# Tuning a nanobody against a cyclin-like protein

The starting design was a 121-residue nanobody modelled against a cyclin-like domain-containing protein from Euplotes crassus.

Target sequence: MSGDAITLIPEARVMATTMTQINKVSRSAFKCRDFIKMSLDDYLQRIYQYSECHESCFVMAMIFIERVLQEYSASSKSLPFNVYTLCLASMVLAIKLSEDDTCNNEFYARLGGVSNDEMVELELELLKLIKFDIFISKEEFTSYQKEMISYQS

Starting nanobody: QVQLVESGGGLVQAGGSLRLSCAASGFTDEDSDVAWYRQAPGKEREWVAAIIFEVGSTRYADSVKGRFTISRDNAKNTVYLQMNSLKPEDTAVYYCNVEVNEGDGDFDQYWGQGTQVTVSA

Structure prediction before any mutation:
């Protein structure tokens, strides 16, 4: 039943791999977590599976993350995220911008294992860091999507 | 200590029905999500259905939508999977999975031992 099932979609795998590597090489960028029981692969799969989002949301989320990382590089300020919460905030922003039928913030907070207040703060911090630049052109989306697909093999 | 016990599996003819149970002990269900997974021989474990939050949203894999129903009895700390219109493709070991929210994006995961479902043509 692989077509319907929890099969890790390529976009989620690329995002998980990319963010894991970024966390390893970006010394002080992210908040620490003492102990992480769920892998980032499983975390992203949970979000995909239960939000019922389209896989294009992963492409959009990675674009937003890239914008965040560019701001970090420019300012050298530590980010108000750990890797998991940055992924959560970026996915929720992508879902809300692209999906017609979305859930409330309490639901997304539950999916991400954070409080409703924290979910609101994560969304706001993300928007501030990207200077509320939420527009993604078709050219930018397509270019990034092709790049992500090339890493799947 | 946390334990999950699946039951209700068996041999059934195509078109038949089974009801699986996942009984939990050793924790409260308040902040847990319960899912059913299945694994056929030689295949990866795949997600089937989930009930999210204490009284909540249900989600289903496309292959089982309309045929399977997940439900929860909080008084018994038990989650059920009602499986109707069974097909030979549904043959697998079915596992119960519980994810308990620990906060800050961390979850404790618990798995049962599995129960065999065999659907004959």
């Amino acid at each position: 039943m692989s077509g319907d099932a929890i099969t890790l979609i390529p976009e989620a795998r690329v995002m998980a791999t990319t963010m894991t590597q970024i966390n390893k090489v970006s010394r002080s960028a992210f908040k620490c977590r003492d102990f992480i029981k769920m892998s980032l692969d499983d975390y992203l799969q949970r979000i995909y599976q239960y939000s019922e989002c389209h896989e294009s949301c992963f492409v959009m989320a990675m674009i937003f993350i890239e914008r965040v990382l560019q701001e970090y590089s420019a300012s050298s300020k530590s980010l108000p995220f750990n890797v998991y919460t940055l992924c959560l905030a970026s996915m929720v922003l992508a879902i809300k911008l692209s999906e017609d039928d979305t859930c409330n913030n309490e639901f997304y907070a539950r999916l991400g294992g954070v409080s409703n207040d924290e979910m609101v703060e994560l969304e706001l911090e993300l928007l501030k860091l990207i200077k509320f630049d939420i527009f993604i052109s078709k050219e930018e989306f397509t270019s990034y999507q092709k790049e992500m697909i090339s890493y799947q093999s | 200590q946390v334990q999950l016990v699946e039951s209700g599996g068996g041999l059934v003819q195509a078109g038949g029905s089974l009801r699986l149970s996942c009984a939990a002990s050793g924790f409260t269900d308040e902040d847990s999500d319960v899912a059913w997974y299945r694994q056929a021989p030689g295949k990866e474990r795949e997600w089937v259905a989930a009930i999210i939050f204490e009284v909540g949203s249900t989600r289903y894999a496309d292959s089982v939508k309309g045929r399977f129903t997940i439900s929860r009895d909080n008084a018994k700390n038990t989650v059920y999977l009602q499986m109707n219109s069974l097909k030979p493709e549904d043959t697998a070991v079915y596992y119960c999975n519980v994810e308990v929210n620990e906060g800050d994006g961390d979850f404790d995961q618990y798995w049962g031992q599995g129960t065999q479902v065999t659907v004959s043509a």

Numbering runs sequentially along each chain, without an antibody scheme. The binder's CDR3 laid F107 against target M38, Y43, R46, G112 and G113, while the flanking D106 and D108 met target K37. Binder W47, A50, I52 and R59 gathered around target Y50, and binder D33 and E99 formed salt bridges with target R46. The target had its own F107, which faced CDR2.

In each round, a script made substitutions in the incumbent, the best design so far. All structures and outcomes described here came from computed predictions, and no affinity was measured.

## Round 1: F53→S and D104→Y

Pairing F53→S in CDR2 with D104→Y in CDR3 gave a predicted gain. Serine kept contact with target R110 but no longer reached target F107. Tyrosine retained the backbone hydrogen bond to target G113, lost one to R33, and removed a negative charge from beside target E118. Elsewhere, binder D33 and D106 gained salt bridges to target R110 and K37, respectively, and binder Q109 hydrogen-bonded to target D42.

Relief of charge repulsion may have helped, although neither substitution was tested alone. Both were carried forward.

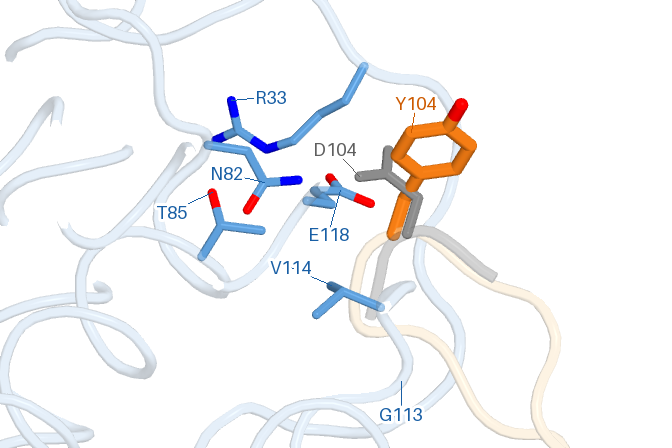
D104→Y among target R33, G113, V114 and E118, with the old side chain gray, the new one orange and target residues blue. The close-ups each come from a single predicted structure, whose polar contacts are dashed; the text goes by what most predictions agree on, which may be fewer bonds.

## Round 2: Y104→S and F107→E

With Y104→S and F107→E in CDR3, computed binding went down sharply. The variant could not be placed reliably on the target. Binder Y104 had bonded to target G113 through its backbone, which serine could in principle still do. Glutamate, however, put a charge where an aromatic ring had rested against target M38, Y43 and R46, making it the likelier cause. The incumbent stood.

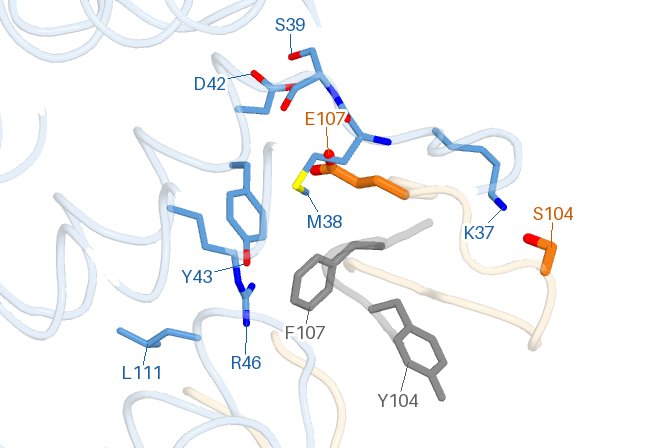
F107→E and Y104→S laid onto the incumbent's pose, with target M38, D42, Y43 and R46.

## Round 3: E99→V

The CDR3 substitution E99→V left computed binding about level and was not kept. Valine still touched target M38 but could not form glutamate's salt bridge to R46, and some contacts elsewhere lapsed. That bridge appeared dispensable, perhaps because binder D33 also paired with target R46.

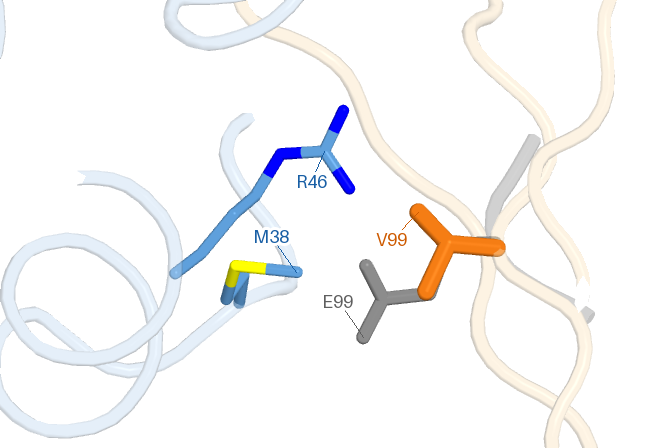
E99→V beside target M38 and R46.

## Round 4: D106→W

A large predicted loss followed D106→W in CDR3. Aspartate had formed a salt bridge with target K37 and hydrogen bonds to the backbone of K37 and M38. Tryptophan gave these up and lay against target F35 and I36. Added nonpolar surface apparently could not replace a small carboxylate matched to this loop, so D106 stayed.

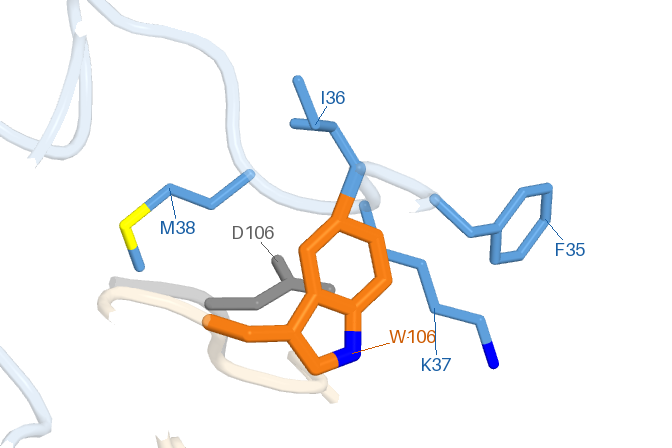
D106→W along target F35, I36, K37 and M38.

## Round 5: G105→S

After G105→S in CDR3, the modelled interface was neither clearly better nor worse. Serine preserved the backbone hydrogen bond to target G113 and added a contact with Y43. The site seemed to have room for a side chain, though this small polar one brought no evident benefit. The incumbent kept glycine.

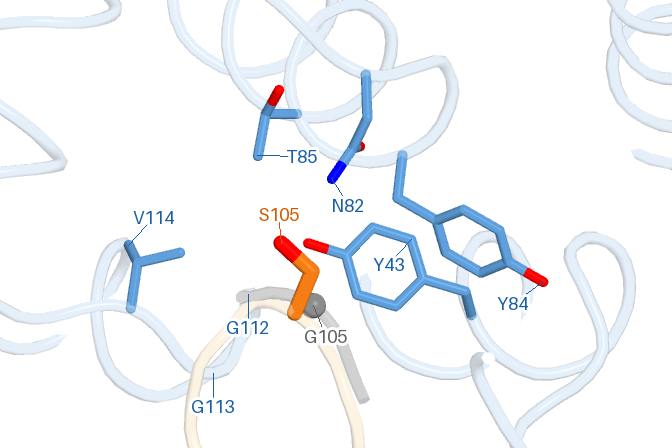
G105→S near target Y43, Y84 and G113.

## Round 6: D31→H

The substitution D31→H in CDR1 sent computed binding down and was discarded. D31 had made a backbone hydrogen bond with target R110, whereas histidine only grazed that residue. An acidic side chain probably suited the arginine's surroundings better. New contacts elsewhere, including a salt bridge from binder K65 to target E52, did not make up the difference.

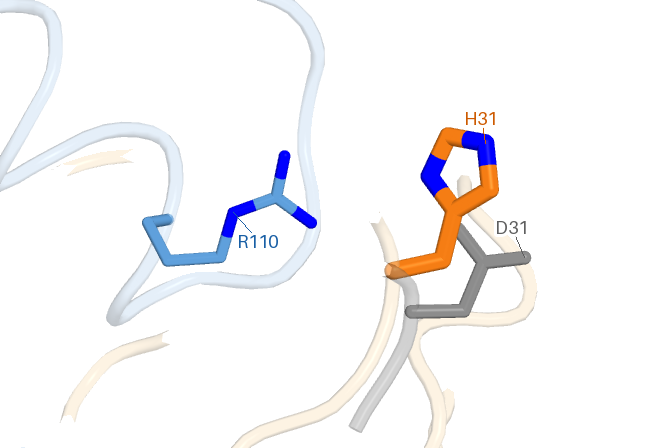
D31→H next to target R110.

## Round 7: R59→H and D106→Y

When R59→H in CDR2 accompanied D106→Y in CDR3, the modelled interface deteriorated severely, with no dependable binding arrangement. Binder R59 had hydrogen-bonded to the backbone of target Y50 and paired with E52, while binder D106 had paired with target K37. Each substitution removed a complementary charge, so either or both could have been responsible. Neither was retained.

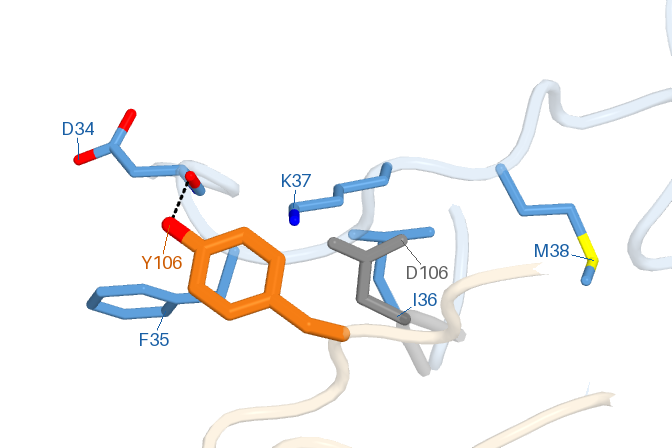
D106→Y beside the target loop from D34 to M38.

## Round 8: I52→R

Computed binding went far down with I52→R in CDR2. Isoleucine had rested against the rings of target Y50 and F107, and a long, charged side chain plausibly fitted that hydrophobic spot poorly. The variant's placement was too uncertain to show new contacts, and I52 remained.

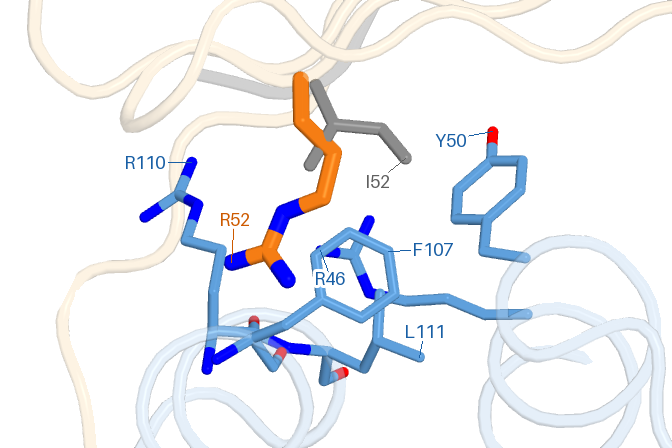
I52→R laid onto the incumbent's pose, near target R46, Y50, F107 and R110.

## Round 9: D108→Y

The CDR3 substitution D108→Y produced a large predicted loss and was dropped. Aspartate had lain against target K37 and formed a salt bridge with it, which neutral tyrosine could not reproduce. No trustworthy pose emerged, suggesting that this charge pair helped hold the loop on the target.

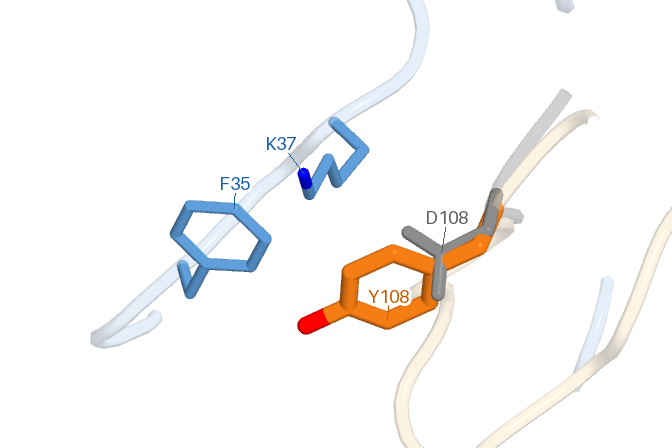
D108→Y with target F35 and K37.

## Round 10: F107→L

With F107→L in CDR3, the modelled interface deteriorated greatly, leaving the binder's position unresolved. Leucine was still hydrophobic, but probably lacked the broad, flat surface that had spanned target M38, Y43, R46, G112 and G113. Unlike round 2, this round isolated the importance of binder F107, which stayed in place.

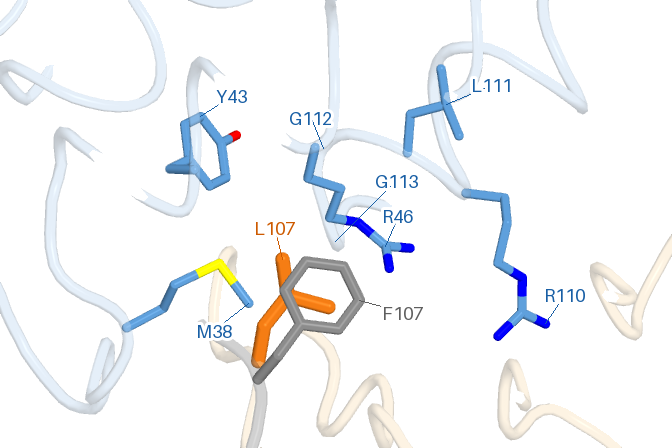
Binder F107→L among target M38, Y43, R46, G112 and G113.

## Round 11: D33→N and R59→G

Together, D33→N in CDR1 and R59→G in CDR2 drove computed binding steeply down. Asparagine removed the charge that had paired with target R46 and R110, and glycine removed the side chain that had reached target Y50, E52 and F107. No reliable complex was predicted, and the two effects could not be separated. The incumbent was unchanged.

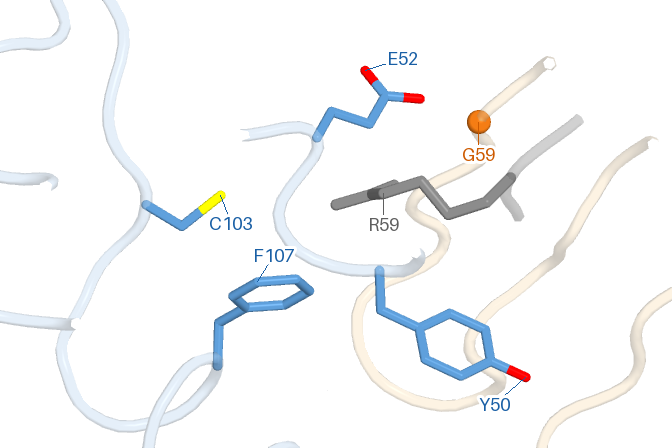
R59→G opposite target Y50, E52, C103 and F107.

## Round 12: S53→R and R59→F

The CDR2 pair S53→R and R59→F brought a heavy predicted loss and was set aside. Phenylalanine still touched target Y50, E52 and F107, but lacked arginine's hydrogen bond and salt bridge. Binder R53 made little contact with target R110 and brought a like charge near it. The lost polar bonds offered a plausible explanation, although R53 may also have contributed.

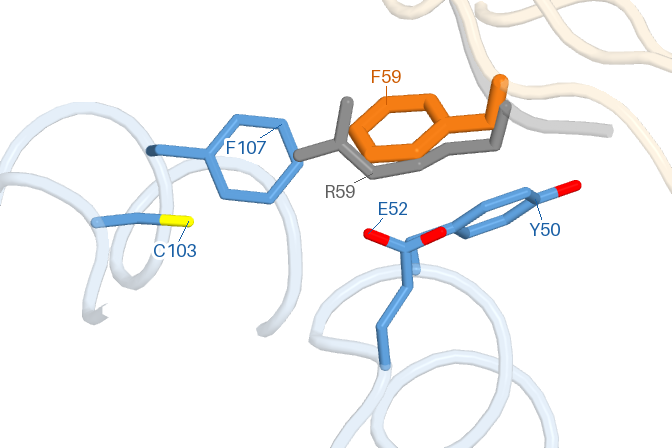
R59→F facing target Y50, E52, C103 and F107.

## Round 13: G105→L

The modelled interface improved with G105→L in CDR3. Leucine kept the backbone hydrogen bond to target G113 and reached I36, Y43 and Y84, whereas serine had reached only Y43. The larger nonpolar side chain probably filled a hydrophobic recess that glycine had left open. Contacts also shifted elsewhere, with binder E54 replacing S53 against target R110. This variant became the incumbent.

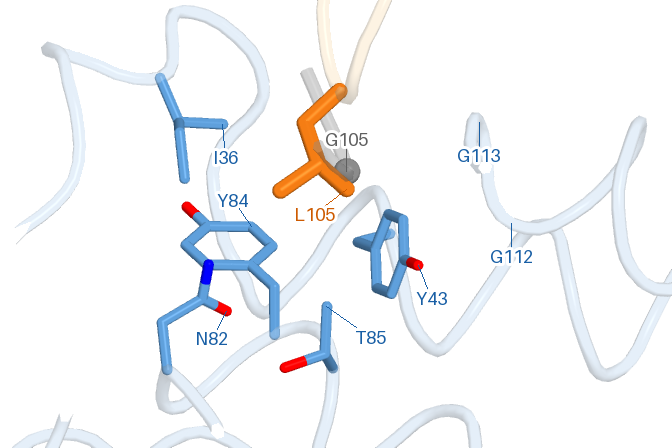
G105→L among target I36, Y43, Y84 and G113.

## Round 14: D33→Q

A predicted loss came with D33→Q in CDR1. Glutamine touched target Y50 but gave up aspartate's salt bridge to R110. Binder W47 also lost contact with target Y50, and binder R59 lost its bridge to target E52. Consistent with round 11, position 33 appeared to favor a negative charge, and aspartate was retained.

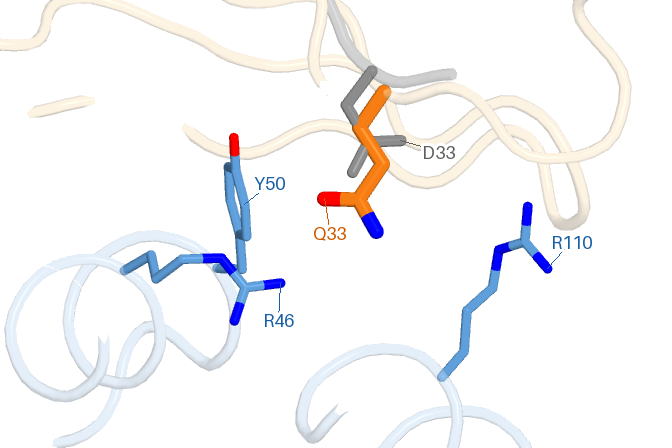
D33→Q near target R46, Y50 and R110.

## Round 15: S32→N

With S32→N in CDR1, computed binding went up, and the substitution was kept. Serine and asparagine both merely brushed target R110, while binder E54 lost its contact with that arginine. The contacts did not explain the gain.

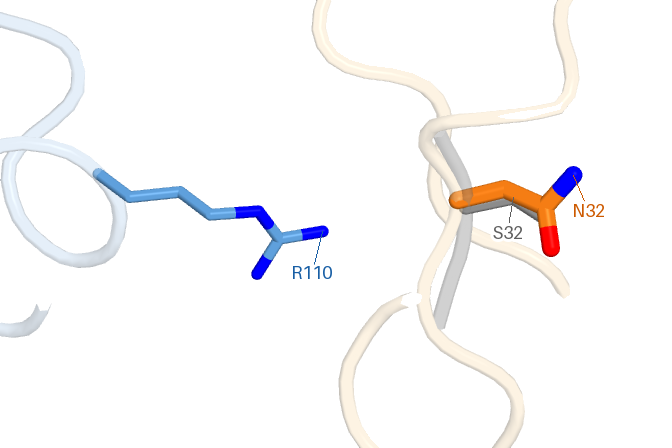
S32→N beside target R110.

## The resulting design

The best design carried S32→N, F53→S, D104→Y and G105→L. Its computed binding was far above that of the start, and its interface was predicted with confidence.

Final nanobody: QVQLVESGGGLVQAGGSLRLSCAASGFTDEDNDVAWYRQAPGKEREWVAAIISEVGSTRYADSVKGRFTISRDNAKNTVYLQMNSLKPEDTAVYYCNVEVNEGYLDFDQYWGQGTQVTVSA

In this model, binder Y104 lay against target R33, V114 and E118 and hydrogen-bonded to E118. Binder framework residues Y37, E44, R45 and W111 engaged the target's N-terminal segment, though no round tested them.

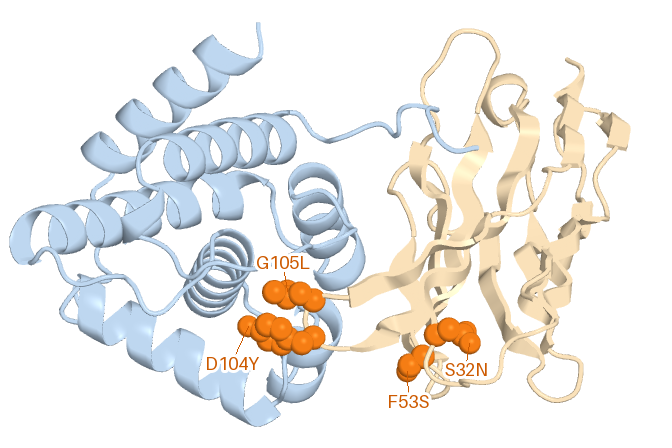
The whole final complex, with the target pale blue, the binder pale orange and side chains that differ from the start as orange spheres.

## What this target wanted from a binder

The predictions favored a CDR3 with hydrophobic side chains interleaved with acidic ones. Binder F107 supplied an aromatic ring for target M38, Y43 and R46, and binder L105 supplied nonpolar bulk for target I36, Y43 and Y84. Aspartates at binder positions 106 and 108 matched target K37. A neutral tyrosine at position 104 appeared to suit target E118, although its gain came jointly with F53→S.

Outside CDR3, the models preferred acidic residues at binder positions 31 and 33, facing the target's R46 and R110 patch, and hydrophobic I52 against target Y50 and F107. Binder N32 was favored for unclear reasons. Arginine at binder position 59 seemed suited to target Y50 and E52, though it was only ever replaced alongside another residue.

The predictions argued against shrinking or charging binder F107, placing arginine at position 52, neutralizing the aspartates of CDR1, or trading the aspartates beside target K37 for aromatic rings. Not every salt bridge was needed, as E99→V showed, but added hydrophobic bulk was best placed where it reached nonpolar surface and left the residue's polar bonds intact.